Nanobody variants against a predicted nucleotidyltransferase

The target is a predicted nucleotidyltransferase from Geotoga petraea.

Target sequence: MNKNIKNEIEKITNKIKDTENIKKIYLFGSYAYGNPNINSDIDLCIISDGNKRKIEIMNDIREKIGYSIDYPLDIIVYKPEEFIERANSKTSLENKISNNGVVIYEKRAS

Starting nanobody sequence: EVQLLESGGGEVQPGGSLRLSCAASGFNVRTYFMSWYRQAPGKQREWVSTIEGGVFIDYAESVKGRFTISRDNAKNTLYLQMSSLRAEDTAVYYCAKLYQLDISDSYSPDDVDYWGQGTLVTVKP

The two are predicted to dock like this:
Amino acid sequence: MNKNIKNEIEKITNKIKDTENIKKIYLFGSYAYGNPNINSDIDLCIISDGNKRKIEIMNDIREKIGYSIDYPLDIIVYKPEEFIERANSKTSLENKISNNGVVIYEKRAS
Amino acid sequence: EVQLLESGGGEVQPGGSLRLSCAASGFNVRTYFMSWYRQAPGKQREWVSTIEGGVFIDYAESVKGRFTISRDNAKNTLYLQMSSLRAEDTAVYYCAKLYQLDISDSYSPDDVDYWGQGTLVTVKP
């Protein structure tokens, strides 16, 4: 992962990590386990256990990120139990994320 | 439950080699930033090396060219191969699981989520 992409991912993560009870953020796709090119999305999987609906959490996240990102950004939001259940299927996207994705933020245990 | 168990420390002559191991449980080493730190007597714990995703690897300047970090995902184990050891490498070496990406390359101990108990490396004078 080159320094420019790493820097962009950290900026995005720092803007959102305190939002909506975010417990974990995975980087997945090309930048985590593929061979990215100039047109590749930054793919983020966000685990949040807040009381809001996923669409509301997504909207809050996008608002905090704003307009000033240099790369295409793709975001998926899960509740923790939903992610765990879906990740049990060996062929699911969630299984691939949990096994091959990169945890770029995890809320620390008290 | 997260556990990190280091092994492989011992006494070695200057110029010698050792391989440290860190057996991890409760999480997959593949998906986290994993690091080695060390603490010499009377000094602060300092960063040695970090690995993430198999493709991101970084080293403290003092160990570049002498130490190699690696992992075995099937055994869920992190390694530090140390060669050309010097007296100043004497320290307790700690395995660490980080909770976030560290872009500054400072790798502050504050980014560490869980520490191992450490393994002592002694390079004889």
């Amino acid at each position: 992962m080159n320094k420019n992409i790493k820097n962009e991912i950290e900026k995005i993560t720092n803007k959102i990590k305190d939002t909506e009870n975010i417990k974990k953020i995975y980087l997945f796709g090309s930048y985590a386990y593929g061979n990215p090119n100039i047109n590749s999305d930054i793919d983020l999987c966000i685990i949040s256990d807040g009381n809001k609906r996923k669409i509301e959490i997504m909207n809050d996240i996008r608002e905090k990120i704003g307009y000033s990102i240099d790369y295409p950004l793709d975001i998926i939001v899960y509740k923790p139990e939903e992610f765990i259940e879906r990740a049990n299927s060996k062929t699911s996207l969630e299984n691939k994320i949990s096994n091959n994705g990169v945890v770029i933020y995890e809320k620390r245990a008290s | 439950e997260v556990q990190l168990l280091e092994s492989g420390g011992g006494e070695v002559q200057p110029g010698g080699s050792l391989r440290l191991s860190c057996a991890a449980s409760g999480f997959n080493v593949r998906t986290y930033f994993m690091s080695w730190y060390r603490q010499a007597p009377g000094k602060q714990r300092e960063w040695v090396s970090t690995i993430e995703g198999g493709v991101f690897i970084d080293y403290a300047e003092s160990v570049k060219g002498r130490f190699t970090i690696s992992r075995d995902n099937a055994k869920n184990t992190l390694y530090l191969q140390m060669s050309s050891l010097r007296a100043e490498d004497t320290a307790v070496y700690y395995c660490a699981k980080l909770y976030q990406l560290d872009i500054s390359d400072s790798y502050s101990p504050d980014d560490v989520d869980y520490w191992g108990q450490g393994t002592l490396v002694t390079v004889k004078p």

None of these binders has been made or assayed, and all structures and outcomes are computed.

1. Q: Binder Gln100 in CDR3 hydrogen-bonds to target Lys17 and rests against target Tyr105. What does the replacement Q100A do? A: The variant is expected to be a weaker binder, so the start remains the template, the best design so far. No reliable pose emerges, but alanine presumably lacks the reach and polarity for those contacts.

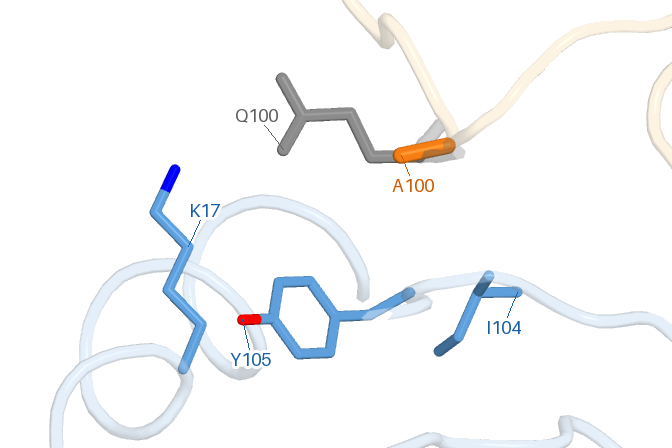
Q100A near target Lys17, Ile104 and Tyr105, with the old side chain gray, the new one orange and target residues blue. Throughout, dashed lines are the polar contacts of just the one model drawn; the description keeps to bonds found in a majority of the models.

2. Q: In CDR1, binder Tyr32 lies against target Val103 and Glu106, hydrogen-bonding to the latter. How does Y32R fare? A: It is inferior by the score. Its placement is uncertain; in this template, a possible charge pair apparently fails to make up for the tyrosine's contacts.

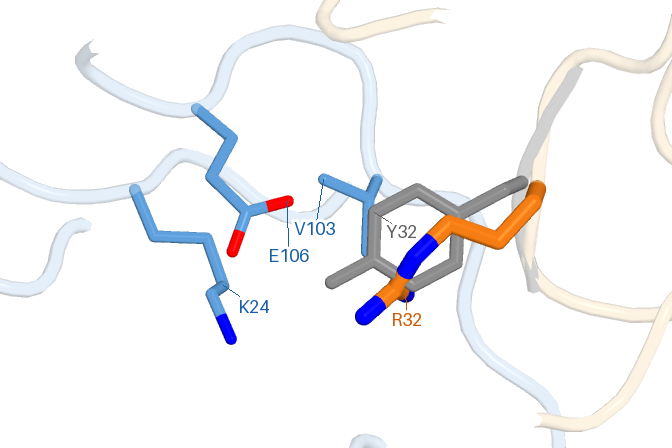
Y32R beside target Lys24, Val103 and Glu106.

3. Q: What if Y32D replaces the same tyrosine, the partner of target Val103 and Glu106? A: A far weaker binder is expected. The complex cannot be modelled with confidence, though a short, acidic side chain would plausibly lose the packing and repel target Glu106.

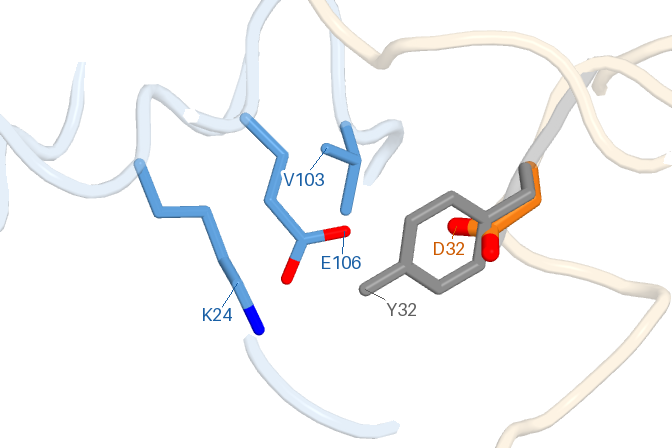
Y32D laid onto the earlier design's pose, with target Lys24, Val103 and Glu106.

4. Q: Q100Y puts a ring where the binder's glutamine meets target Lys17 and Tyr105. What follows? A: By the score, this variant is inferior. There is no dependable pose, but with alanine and tyrosine both falling short, glutamine's length and amide seem to matter.

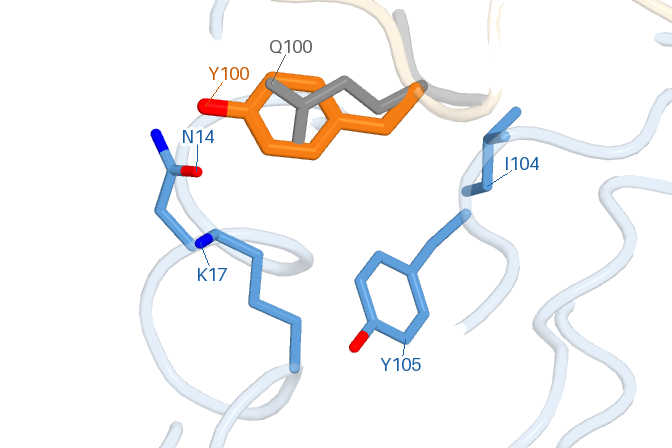
Q100Y among target Asn14, Lys17, Ile104 and Tyr105.

5. Q: Binder Glu52 in CDR2 sits against target Val102. What is the effect of E52W? A: The variant is expected to be a far stronger binder and becomes the template. Trp52 contacts target Lys6 as well as Val102, and an indole probably suits these hydrocarbon surfaces better than a carboxylate. Binder Gly54 gains a backbone hydrogen bond with target Ala32, while binder Lys97 loses its salt bridge to target Glu106.

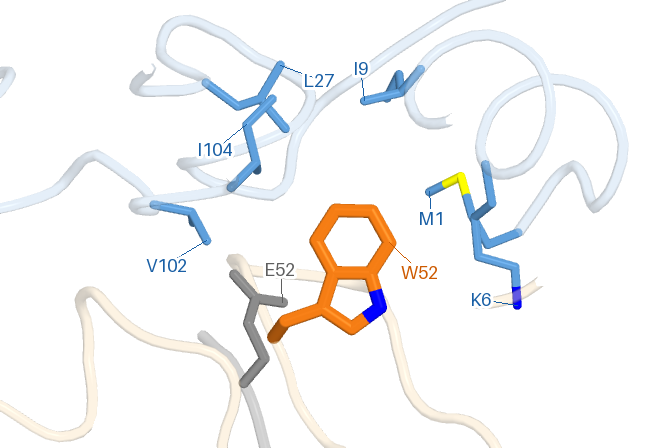
E52W with target Lys6, Ile9, Leu27, Val102 and Ile104.

6. Q: Binder Thr31 in CDR1 touches target Asn99 and Gly101, and binder Tyr99 in CDR3 leans on target Arg108. Their backbones pair with target Val103 and Glu106, respectively. How does T31Q+Y99N compare? A: The pair is inferior by the score. Both backbone pairings survive, and Gln31 adds hydrogen bonds to the backbone of target Ser98 and Gly101, but the binder's new asparagine misses target Arg108. That loss may contribute, although this round cannot separate the replacements.

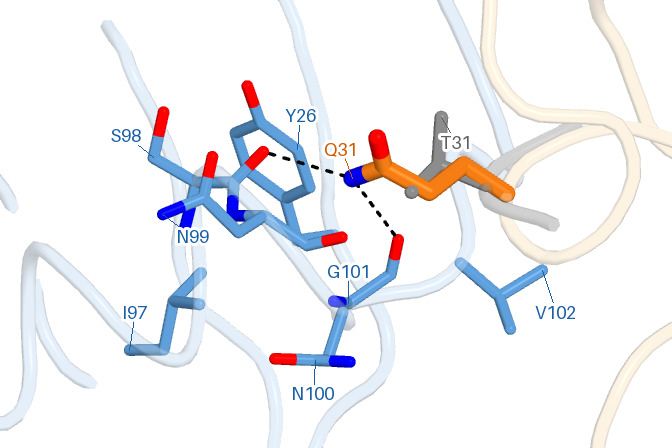
T31Q near target Ser98, Asn99, Asn100 and Gly101.

7. Q: Binder Ile103 in CDR3 contacts target Lys6, and its backbone hydrogen-bonds to target Glu10. What comes of I103S? A: It is superior by the score and is carried forward. Ser103 keeps the backbone bond, nestles against target Lys6, Asn7 and Glu10, and adds hydrogen bonds to the last two. A small hydroxyl seems well matched to this polar helix face.

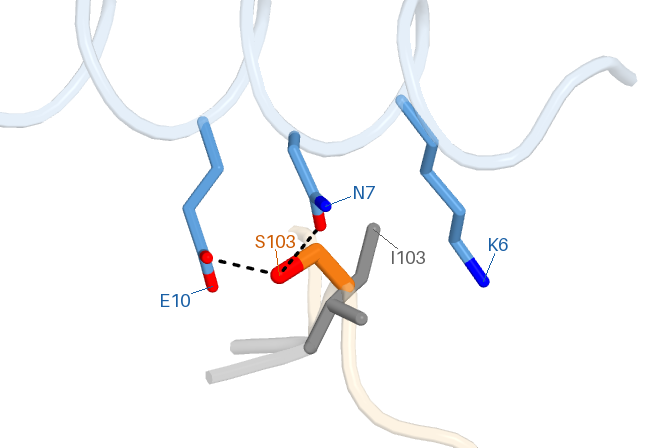
I103S beside target Lys6, Asn7 and Glu10.

8. Q: Binder Asp113 in CDR3 forms a salt bridge with target Arg108 but lies near the like charge of target Glu106. What does D113S change? A: The score is about level, and the template stays. Ser113 rests against target Arg108; removing an attraction and a repulsion together may cancel out.

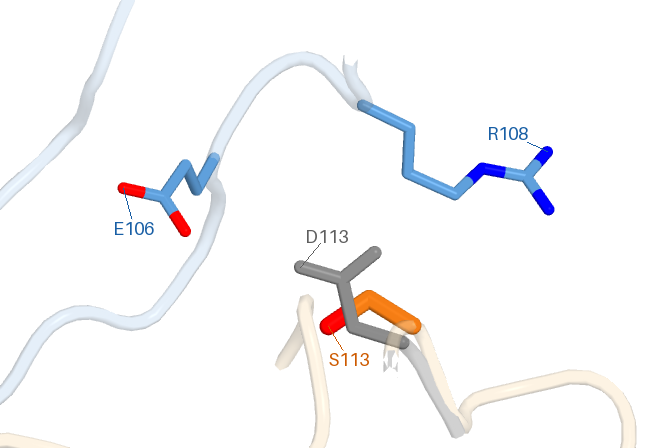
D113S with target Glu106 and Arg108.

9. Q: Binder Tyr107 in CDR3 hydrogen-bonds to target Lys6. How does Y107F do? A: It is expected to be a much weaker binder. Phe107 only grazes the lysine, which also loses its bond to the backbone of binder Asp102. The hydroxyl likely helps hold the lysine against the loop in this template.

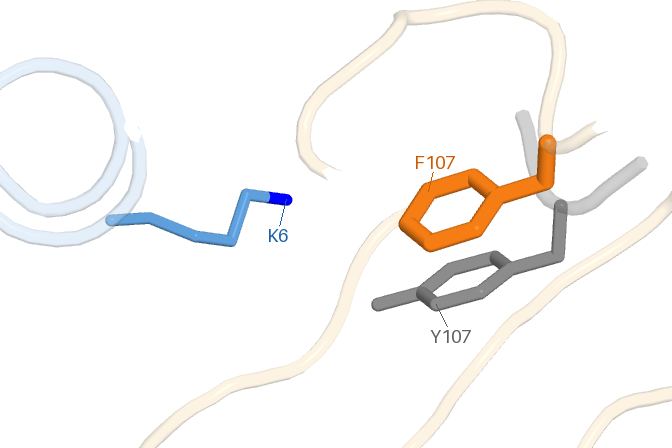
Y107F next to target Lys6.

10. Q: Binder Asp110 in CDR3 makes only faint contact with target Arg108. What happens with D110E? A: Predicted binding is essentially unchanged, and the replacement is not kept. Glu110 is just as marginal a contact, so its extra length probably has little to act on.

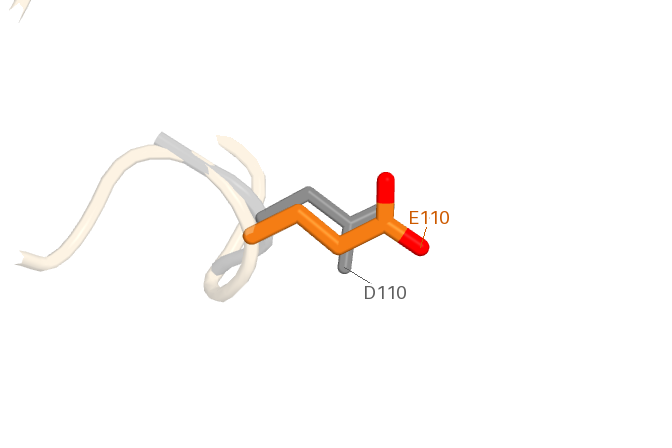
D110E, with no target residue close enough to be drawn.

11. Q: Binder Val55 in CDR2 brushes target Tyr33 and Gly34. Where does V55P leave the design? A: It is far inferior by the score. Pro55 has no stable target contact, and packing is lost between binder Phe56 and target Gly34, and between binder Leu101 and target Ile104. Valine's light contacts hardly explain so large a drop; proline may distort the loop's backbone.

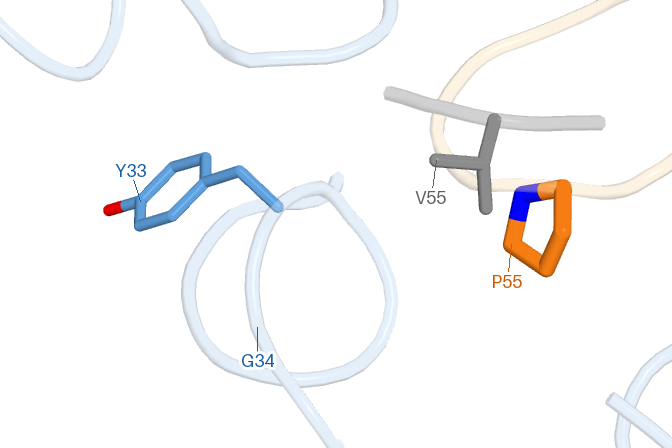
V55P near target Tyr33 and Gly34.

12. Q: Binder Asp105 in CDR3 has a salt bridge to target Lys3. What results from D105W? A: The variant scores about the same, leaving the template in place. Trp105 lies on target Lys6 and hydrogen-bonds to its backbone, while binder Leu101 loses packing against target Lys6 and Ile9. Gains and losses appear to balance.

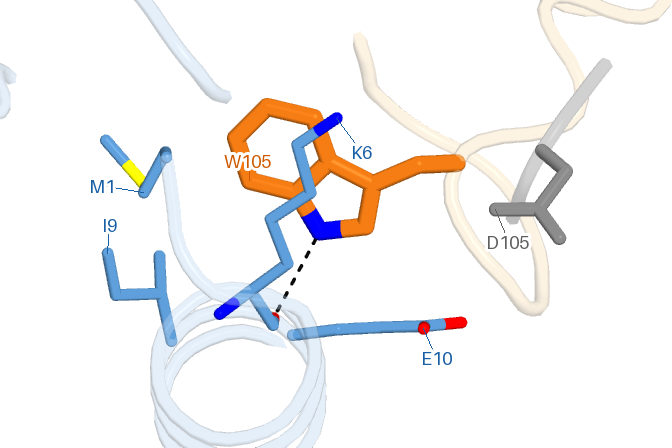
D105W, with the old binder laid onto the new pose, near target Met1, Lys6, Ile9 and Glu10.

13. Q: Binder Tyr32 packs against target Val103 and Glu106 in this template too, with its hydrogen bond to the glutamate. What about Y32K? A: The prediction is a far weaker binder. No trustworthy pose is available, but the result suggests that positive charge alone cannot stand in for the tyrosine.

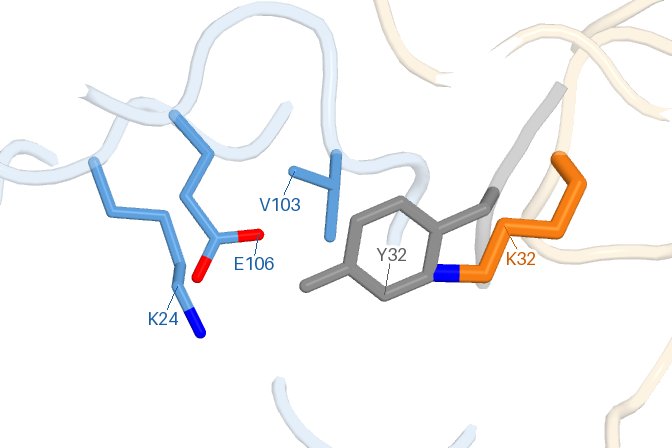
Y32K beside target Lys24, Val103 and Glu106.

14. Q: Binder Ser103 touches target Lys6 and hydrogen-bonds to target Asn7 and Glu10. How does S103R compare? A: By the score it is far inferior. Arg103 scarcely reaches target Glu10 despite their opposite charges, and binder Asp102 loses its backbone bond to target Lys6. Arginine is probably too large for the serine's niche.

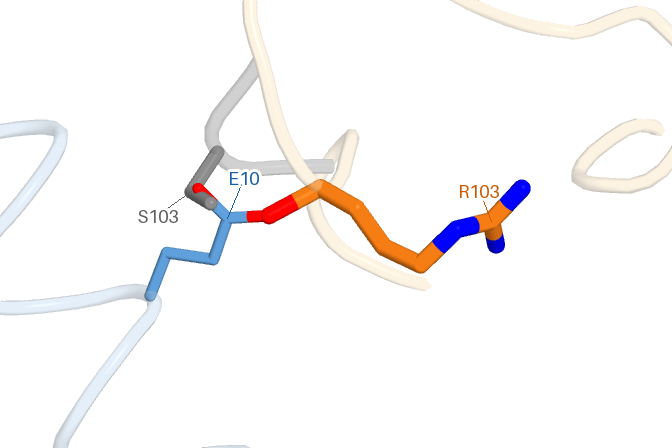
S103R near target Glu10, with the old binder laid onto the new pose.

15. Q: Binder Tyr99 rests on target Arg108 and pairs its backbone with target Glu106. What does Y99A do? A: A much weaker binder is expected. Ala99 retains only the backbone bond, and neighboring binder Gln100 loses its hydrogen bond to target Lys17. In keeping with round 6, the ring seems to brace this stretch of CDR3.

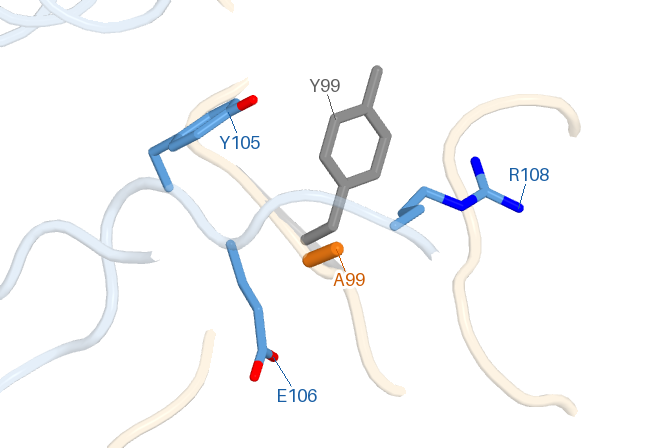
Y99A with target Tyr105, Glu106 and Arg108.

16. Q: Binder Phe33 in CDR1 contacts target Val102 and Ile104, and binder Asp58 in CDR2 forms a salt bridge with target Lys6. What follows from F33I+D58E? A: The pair is superior by the score and becomes the template. Ile33 keeps the contact with target Ile104, while Glu58 keeps the bridge and also packs against the lysine. Binder Trp52 gains contacts with target Ile9 and Leu27, perhaps because a smaller neighbor lets it settle deeper. Neither replacement can be credited alone.

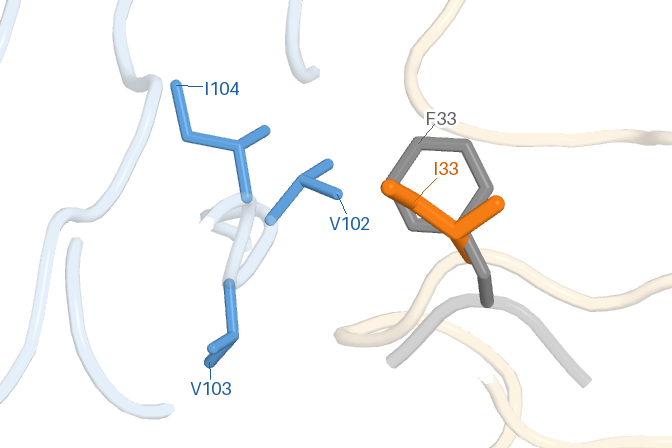
F33I beside target Val102, Val103 and Ile104.

17. Q: Binder Tyr32 now lies against target Val103 and hydrogen-bonds to target Glu106. How does Y32R fare in this template? A: It is about even by the score, so tyrosine stays. Arg32 keeps the packing and forms a salt bridge with target Glu106, possibly offset by the nearby positive charge of target Lys24. The contrast with round 2 suggests that tolerance for arginine depends on the rest of the interface.

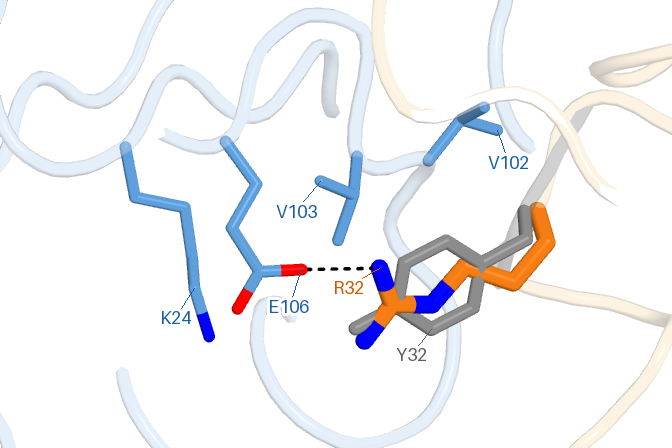
Y32R among target Lys24, Val102, Val103 and Glu106.

18. Q: Binder Trp52 sits among target Lys6, Ile9, Leu27, Val102 and Ile104. What is the effect of W52N? A: This variant is expected to be a far weaker binder. Asn52 merely skims target Val102, and binder Gly54 and Val55 lose backbone hydrogen bonds to target Tyr31 and Asn2, respectively. Like glutamate, asparagine is probably too small and polar for this largely hydrophobic patch.

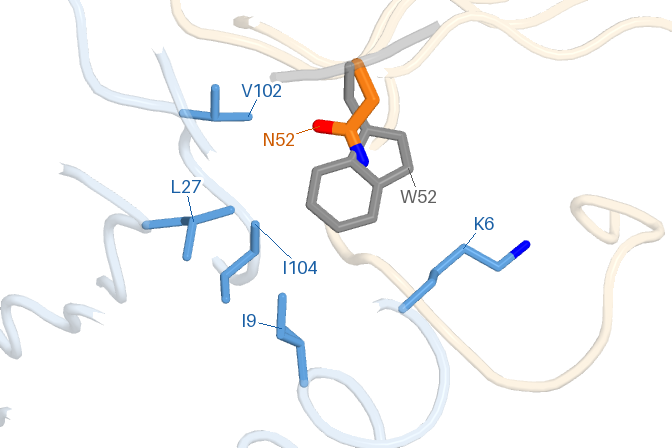
W52N with target Lys6, Ile9, Leu27, Val102 and Ile104.

19. Q: Binder Leu101 in CDR3 contacts target Ile9 and Glu10 and shares a backbone hydrogen bond with target Ile104. What comes of L101F? A: It is inferior by the score. Phe101 touches target Lys6, Ile9, Glu10 and Ile104, but the backbone bond disappears, as do hydrogen bonds from binder Asp102 and Ser103 to target Asn14. The bulkier ring may push the loop out of position.

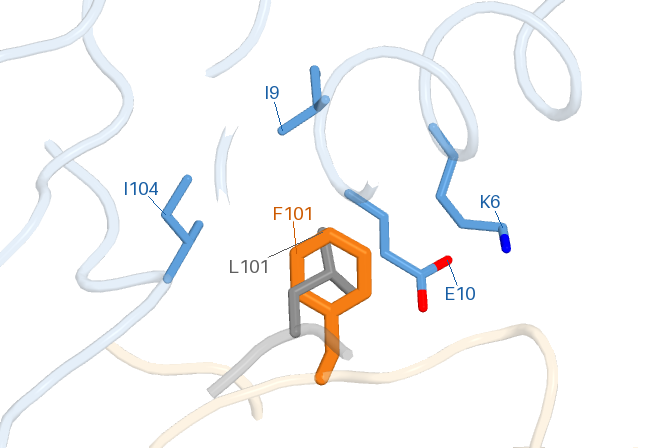
L101F near target Lys6, Ile9, Glu10 and Ile104.

The best design overall is the template from round 16, carrying F33I+E52W+D58E+I103S. Its interface is modelled with confidence, and it is expected to be a far stronger binder than the start.

Final sequence: EVQLLESGGGEVQPGGSLRLSCAASGFNVRTYIMSWYRQAPGKQREWVSTIWGGVFIEYAESVKGRFTISRDNAKNTLYLQMSSLRAEDTAVYYCAKLYQLDSSDSYSPDDVDYWGQGTLVTVKP

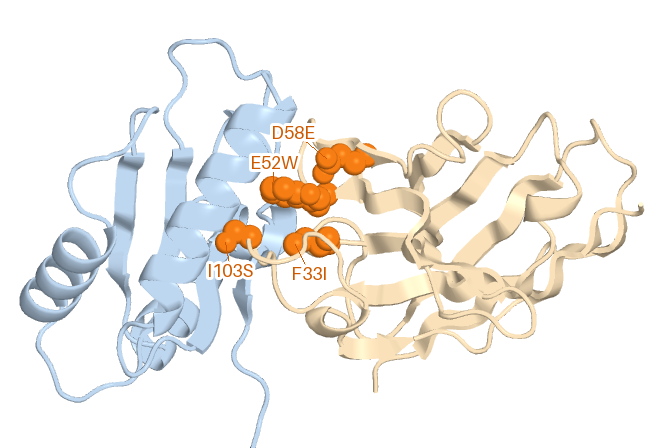
The whole final complex, with the target pale blue, the binder pale orange and the side chains that differ from the start as orange spheres.

The predictions favor a large aromatic side chain at binder position 52, where tryptophan covers the patch formed by target Ile9, Leu27, Val102 and Ile104. Binder Ile33 and Glu58 are favored as a pair, with the acid meeting target Lys6. Along the target helix bearing Lys6 and Glu10, the binder does best with leucine at 101, a small polar serine at 103 and tyrosine at 107.

The target strand from Val103 to Glu106 is held by backbone hydrogen bonds from binder Thr31, Tyr99 and Leu101. Around it, the predictions favor the ring of binder Tyr99 on target Arg108, the amide of binder Gln100 at target Lys17, and binder Tyr32 at target Glu106, where arginine draws level only in the final template.

The binder replacements to avoid, by these predictions, are smaller polar residues at 52, aspartate or lysine at 32, proline at 55, loss of the ring at 99, alanine or tyrosine at 100, phenylalanine at 101 or 107, and arginine at 103. Binder positions 105, 110 and 113 tolerate the replacements tried, with no clear predicted gain.